A surface that mixes aromatic rings with charged groups asks a binder to cover the first without leaving the second short of polar partners. The site on this target, a DinB-like domain-containing protein, posed that problem across several helices and their neighbouring loops. The binder was a nanobody, numbered here sequentially along its chain rather than by an antibody scheme. All structures and outcomes were computed, so every statement about binding is a prediction, not a measurement.

Target sequence: MNFQERVIQMTSRNMEDLFRSARAVPKDKLEWKPVNNGRSALDQLQECAQAPTWFLSMLETRKPPQFDKDLMEKARAERATWKTIDECENVCRKNSERLFEVIKKFPDKDLDVKIALPFGKGMVMSMADIAMAHYWNTTYHLGQINFIQTLYGDLEMH

Starting nanobody: QVQLVESGGGLVQPGGSLRLSCAASRSISGFMFTGWYRQAPGKERESVASHIRFRGTEYADSVKGRFTISRDNAKNTVYLQMNSLKPEDTAVYYCTTVGYSFGDVSWGQGTQVTVSS

The two are predicted to dock like this:
Amino acid sequence: MNFQERVIQMTSRNMEDLFRSARAVPKDKLEWKPVNNGRSALDQLQECAQAPTWFLSMLETRKPPQFDKDLMEKARAERATWKTIDECENVCRKNSERLFEVIKKFPDKDLDVKIALPFGKGMVMSMADIAMAHYWNTTYHLGQINFIQTLYGDLEMH
Amino acid sequence: QVQLVESGGGLVQPGGSLRLSCAASRSISGFMFTGWYRQAPGKERESVASHIRFRGTEYADSVKGRFTISRDNAKNTVYLQMNSLKPEDTAVYYCTTVGYSFGDVSWGQGTQVTVSS
């Protein structure tokens, strides 16, 4: 099993864990913001659903995303329309299938190609780092959602 | 999303100084990136100064030695001290933060800096 196949397998398992755990969040807690200004579980699921499109674009172009304010506001408005866990999972699955097709075909010789993200002198990421980003992002948000669950008293493993 | 509000811009003569402030709506301590970008009319947005977690502080070559980025975590505020200002520094200056995930990117509305006699 090569790098591309392992990333796809591990990311797919993470997506299953994320949405299984997220379904334990009751409807009246889905948009609750910890400490009034924290990020809700729904907000984080919306990000996980949209993020594969960001990573796919970087892999296809070998270029950093544009961090244009208007583009980012438009992207946020789009993902805010996904109001349920089921919607977020359906979008995430659709976007991830597209991402996985690109990862599966991604040439080994290009995995070490680096891009500089538009922060400072450039936060440098390789194409391999970008291919793993959906795995990392879903892991991070799974942990955040599990912590939100503890904040409202849900200590169960889901 | 962190709400960011820039202030401290204005009109200043060449050689002068300004201090920009960026007030965040919540704690930005530990964020992966906090920084300042600028955009002059008809030009692309460019990085000016940044703090990158685990890498430290970076400056554009054009401002190195003249500009200093700093933070006051108790006030949730990022500063840009701009000294020895030149007409070429004229731009709208934007504050940017990146939190713990890619989707946690925030921009301010910008503050105008004009350097002219």

The first candidate carried S101D and D104L in CDR3. Ser101 had hydrogen-bonded to target Arg39, Glu47 and His141 and rested on Tyr140, while Asp104 only grazed Arg39 and Glu47. Predicted binding fell far below that of the starting design, which remained the current lead. No reliable pose emerged. A carboxylate beside target Glu47 could be repulsive, but the loss of Asp104 may also have mattered.

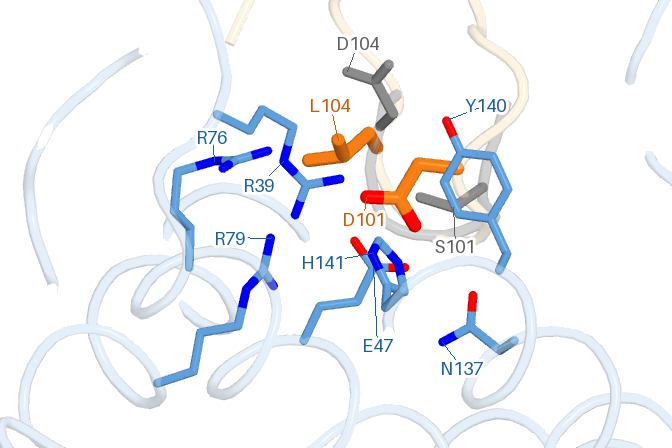
S101D and D104L, laid onto the starting pose near target Arg39, Glu47 and His141, with old side chains gray, new ones orange and target residues blue. In every panel, a dashed line is a polar contact in that particular model; the description keeps to bonds found in a majority of the models.

G103L added a side chain where CDR3 had offered only a backbone hydrogen bond to target Glu47. Modelled in complex, the variant seemed a stronger binder and became the current lead. Leu103 lay against target Ala51 and Trp54. Covering this nonpolar helical patch probably outweighed the hydrogen bonds lost, including those from framework Gln1 and Tyr37.

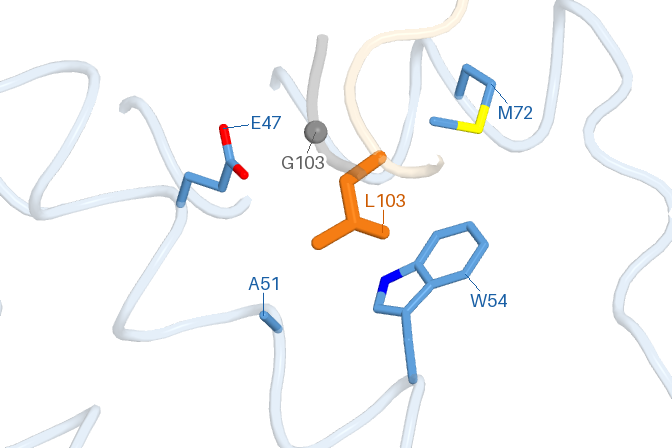
G103L beside target Glu47, Ala51 and Trp54.

R55Q and F102I came next. In CDR2, Arg55 had hydrogen-bonded to the backbone of target Gly122, and in CDR3, Phe102 sat among target Phe55, Met58, Phe67 and Leu117. All told, the variant was predicted to bind more weakly and was dropped. Gln55 only brushed target Val124, while Ile102 kept most of the ring's neighbours but missed Leu117. A less well filled pocket or the lost hydrogen bond could each explain the decline.

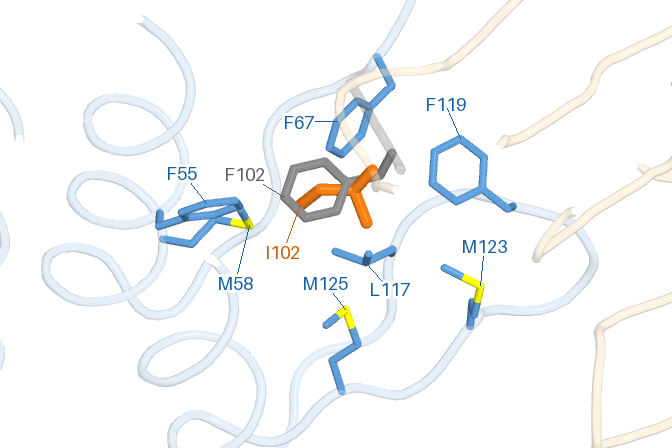
F102I among target Phe55, Met58, Phe67 and Leu117.

F33W enlarged the CDR1 ring that lay against target Phe119. Computed binding trailed that of the current lead by a wide margin. The complex could not be placed with confidence, so poor accommodation of the larger indole was only a guess.

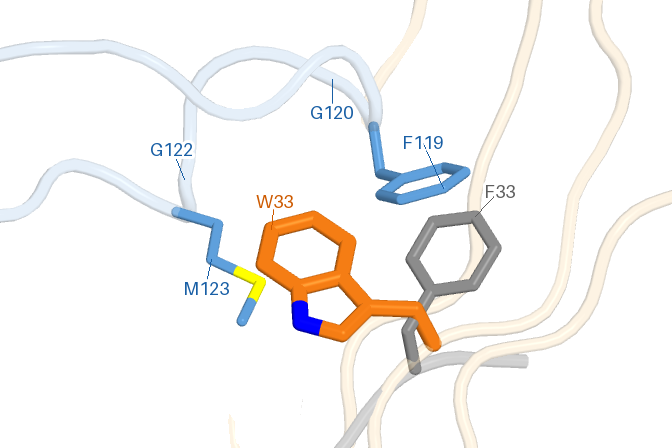
F33W near target Phe119 and Gly120.

F102T and V105I altered CDR3 together. Phe102 occupied its hydrophobic pocket, while Val105 touched target Met72 and Phe119 and hydrogen-bonded through its backbone to Arg76. The modelled variant appeared a much weaker binder and was set aside. It had no dependable pose. A small, polar threonine seemed ill suited to the pocket, although Ile105 could have contributed.

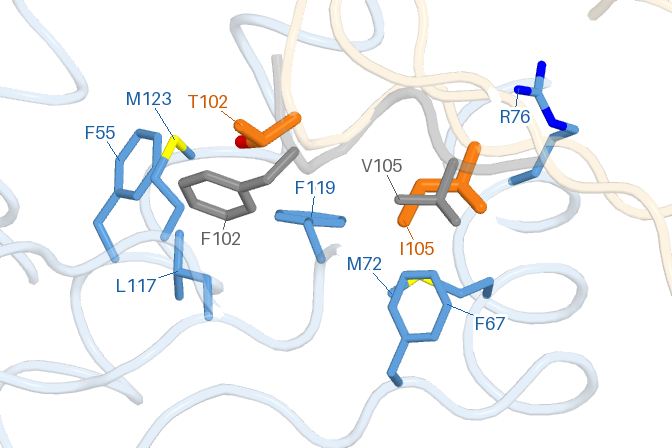
V105I and F102T near target Phe55, Phe67, Met72 and Phe119.

I52L was paired with S101T. Ile52 in CDR2 had scarcely reached target Phe119 and Gly120, and Ser101 in the current lead hydrogen-bonded to target Glu47. Overall, the variant was expected to bind more strongly, and both mutations were carried forward. Leu52 met target Met123, while Thr101 kept the Glu47 bond and also lay against Tyr140 and His141. Extra packing at either position could have supplied the gain.

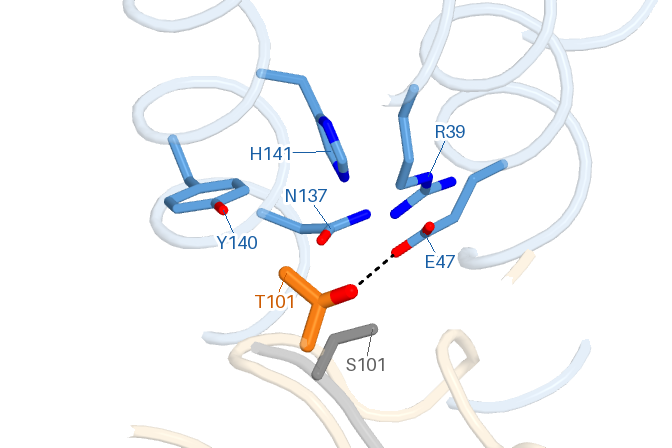
S101T beside target Glu47, Tyr140 and His141.

R55S and Y100F removed the arginine bonded to the backbone of target Gly122 and the hydroxyl of a CDR3 tyrosine resting on target Tyr140. Predicted binding fell short of the current lead's, and neither mutation was kept. Ser55 made no lasting contact, whereas Phe100 still met Tyr140. The missing backbone bond was the visible difference, but a role for the hydroxyl could not be excluded.

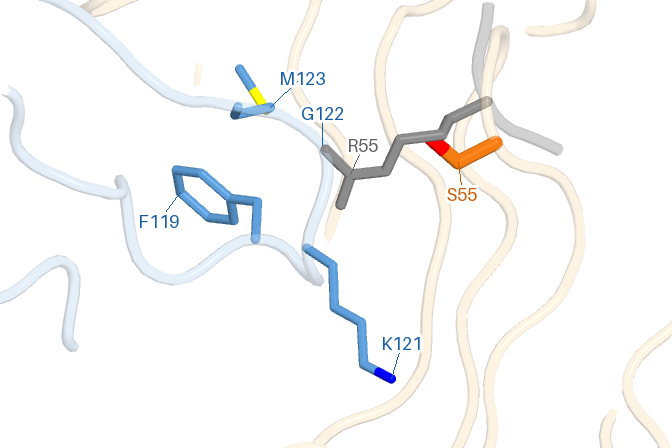
R55S near target Lys121, Gly122 and Met123.

V98K placed a long, charged side chain where a CDR3 valine had touched target Phe119. In the model this variant looked the stronger binder, and it took over as the current lead. Lys98 still lay against Phe119, presumably through its hydrocarbon stem, and formed no salt bridge. Elsewhere, Leu103 gained a backbone hydrogen bond to target Glu47 and Val105 regained Phe119, although Phe102 lost Leu117. The benefit may have come from a resettling of CDR3.

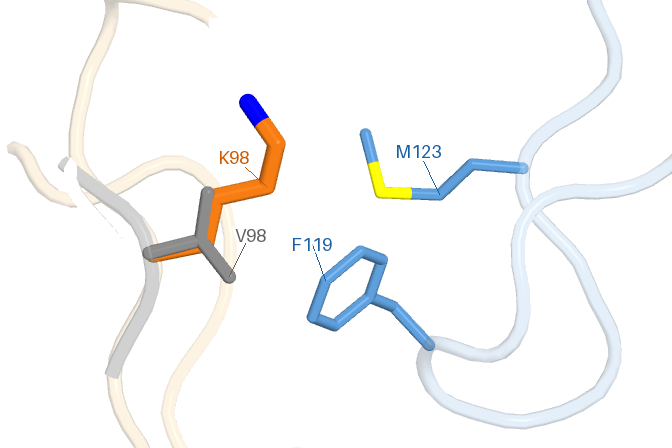
V98K beside target Phe119 and Met123.

F33W was tried again on the updated lead, where Phe33 still touched target Phe119. On balance, the variant was computed to bind more weakly and was discarded. This time a pose formed, with Trp33 against target Phe119 and Gly120, but the binder's Met32 lost target Met123. The bigger ring may have disturbed the fit of its neighbours along this loop.

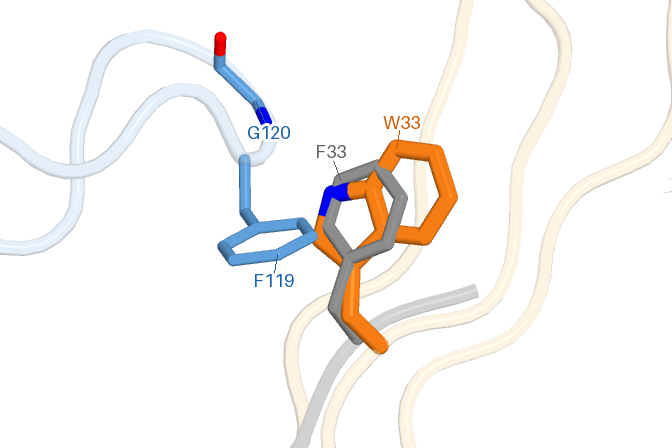
F33W against target Phe119 and Gly120.

R26Y and V105A followed. Arg26 in CDR1 had rested on target Asn37, while Val105 touched target Phe67, Met72 and Phe119 and made a backbone bond to Arg76. Modelled binding lagged behind the current lead's, so the pair was dropped. Tyr26 found no stable partner, and Ala105 retained only Phe119. Alanine was probably too short to span that hydrophobic group, though the two losses could not be separated.

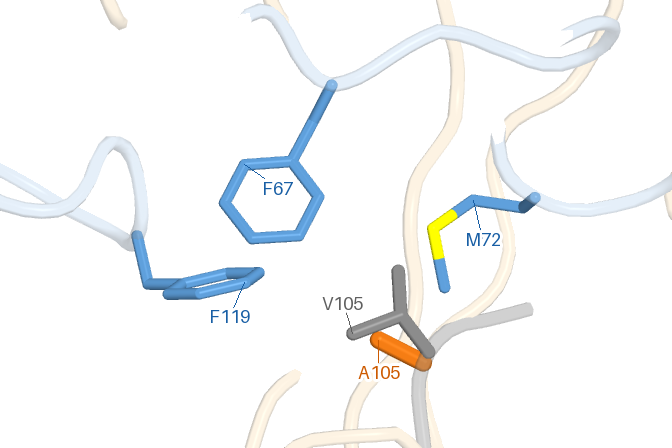
V105A near target Phe67, Met72 and Phe119.

R26Y was then combined with R55Y, replacing the arginines that met target Asn37 and the backbone of Gly122. The modelled complex suggested a weaker binder, and the current lead stood. Tyr26 lay on target Asn37 and Gly38, and Tyr55 touched Gly122 without the hydrogen bond. These loop positions may have offered aromatic rings little hydrophobic surface to cover.

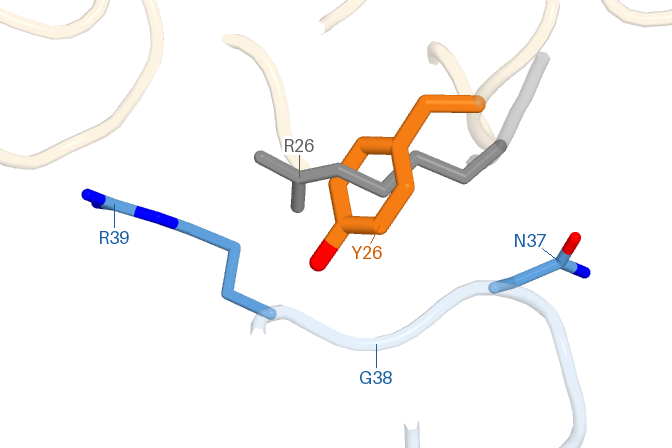
R26Y beside target Asn37, Gly38 and Arg39.

G56P and T101S changed a CDR2 glycine with no lasting target contact and the threonine that by now hydrogen-bonded to target Arg39 and Glu47 and touched Tyr140 and His141. Altogether, the variant was predicted to bind more strongly and became the current lead. Ser101 kept the same partners, and Pro56 stayed clear of the target. Leu52 gained target Gly122 and Arg26 reached target Arg39, a like charge, while Arg55 lost its hydrogen bond. Proline may have stiffened CDR2 usefully, but the contacts did not reveal which mutation helped.

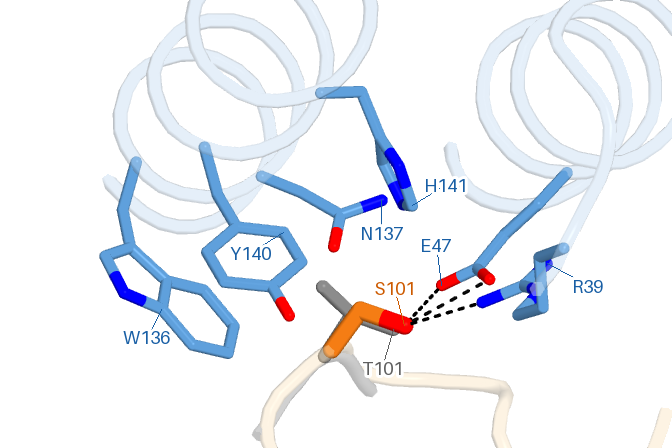
T101S among target Arg39, Glu47, Tyr140 and His141.

R26Q and E58Y each removed a charge. Arg26 had lain against target Asn37 and Arg39, and Glu58 in CDR2 had touched target Gly120 and Lys121, hydrogen-bonding to the lysine's backbone. Computed binding trailed that of the current lead, and both were abandoned. Gln26 merely skimmed target Asn36, Asn37 and Gly38, while Tyr58 kept only its packing with Lys121. Any relief of repulsion between the arginines was apparently outweighed by lost contacts.

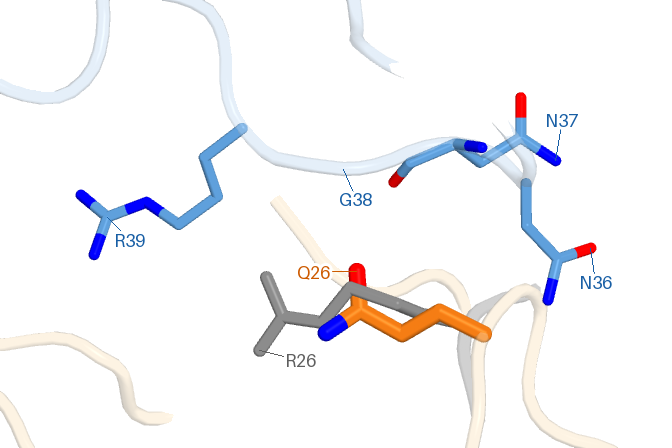
R26Q near target Asn36, Asn37, Gly38 and Arg39.

S101N exchanged the hydroxyl bonded to target Arg39 and Glu47 for an amide. As modelled, the variant seemed a far weaker binder. Asn101 bonded instead to target Asn137 and His141, and the neighbouring Tyr100 lost its hold on target Trp136. Polarity alone was apparently not enough, since the longer amide did not reproduce the bonds made by serine or threonine.

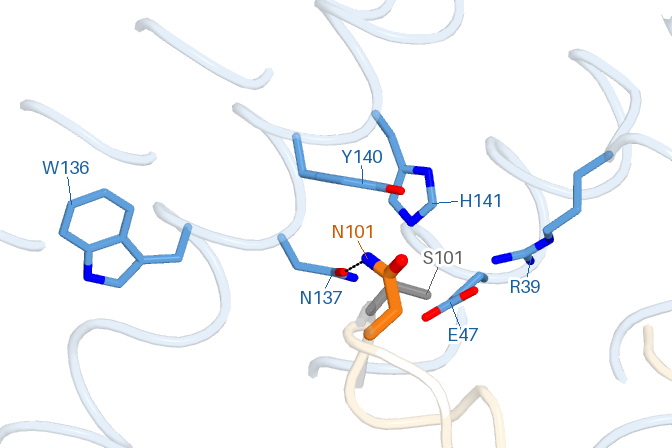
S101N among target Arg39, Glu47, Asn137 and His141.

Y100R replaced a ring that touched target Trp136 and Tyr140 and also hydrogen-bonded to Trp136. In sum, the variant was expected to bind more weakly and was not retained. Arg100 contacted only Tyr140. Its flexible chain probably matched this aromatic surface less well than tyrosine did.

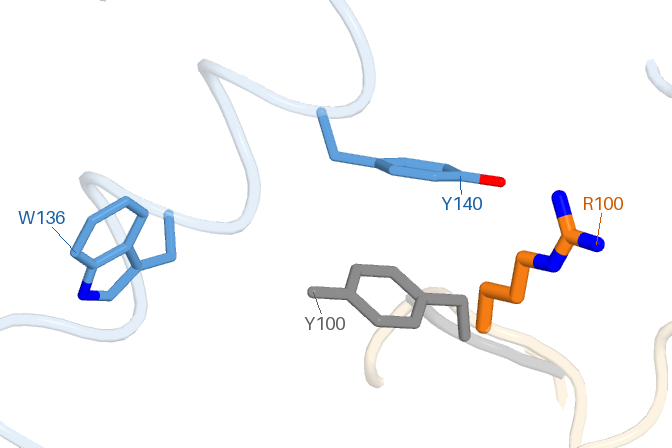
Y100R beside target Trp136 and Tyr140.

F33D put a short acid in place of the ring against target Phe119. Predicted binding dropped well below that of the current lead. Asp33 held no consistent contact, and new hydrogen bonds from framework Tyr37 to the target loop's backbone did not compensate. Together with the tryptophan results, this suggested that the position needed a nonpolar side chain of about phenylalanine's size.

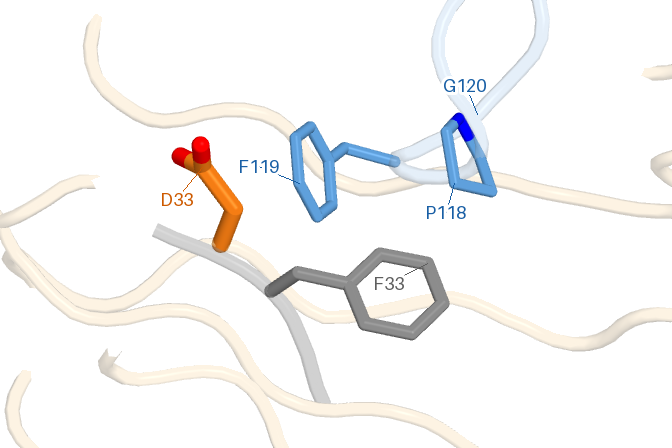
F33D near target Pro118, Phe119 and Gly120.

R55P and K98P introduced prolines where Arg55 only grazed target Gly122 and Lys98 lay against target Phe119 and Met123. The variant was modelled as a much weaker binder and was dropped. No trustworthy pose was found. Proline restricts the backbone and removes its amide hydrogen, so either mutation could have distorted a binding loop.

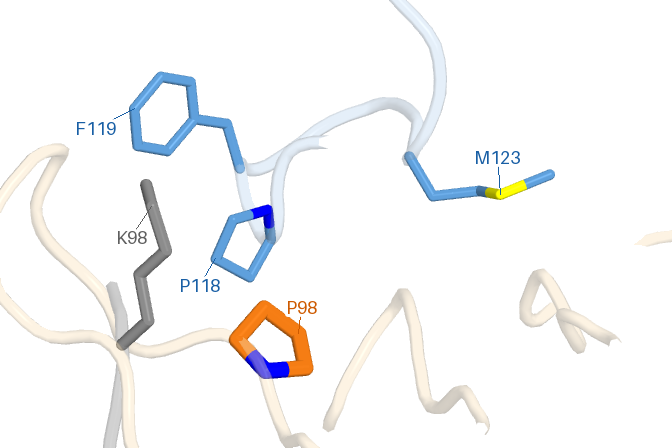
K98P near target Pro118, Phe119 and Met123.

The best design overall was the lead established by G56P and T101S. It differed from the start by I52L, G56P, V98K and G103L, had a confidently modelled interface, and was predicted to bind far more strongly.

Final nanobody: QVQLVESGGGLVQPGGSLRLSCAASRSISGFMFTGWYRQAPGKERESVASHLRFRPTEYADSVKGRFTISRDNAKNTVYLQMNSLKPEDTAVYYCTTKGYSFLDVSWGQGTQVTVSS

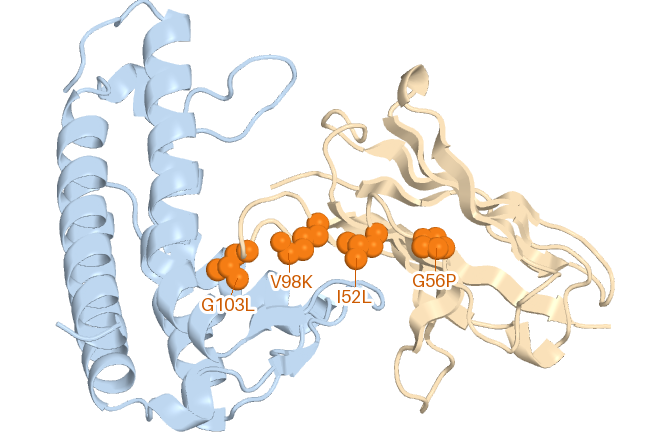
The final complex, with the target pale blue, the nanobody pale orange and the side chains that differ from the start as orange spheres.

The predictions favored an interface carried mainly by CDR3, with nonpolar side chains surrounding a precise polar contact. Leucine at binder position 103 covered target Ala51 and Trp54, and a small hydroxyl at 101 bonded to target Arg39 and Glu47, with Asp104 forming a salt bridge to Arg39. Tyrosine at 100 suited target Trp136 and Tyr140. Phe102 sat among target Trp54, Phe55, Met58, Phe67 and Trp136, and Val105 against Phe67, Met72 and Phe119, though these two binder positions were changed only alongside others.

On the target loop around Phe119, the models preferred phenylalanine at binder position 33 and lysine over valine at 98, with Leu52 and Glu58 adding support further along. They argued against tryptophan or aspartate at 33, asparagine at 101 and arginine at 100. Less certainly, because the mutations were paired, they also disfavored an acid at 101, smaller side chains at 102 or 105, proline at 55 or 98, and replacing Arg26, Arg55 or Glu58.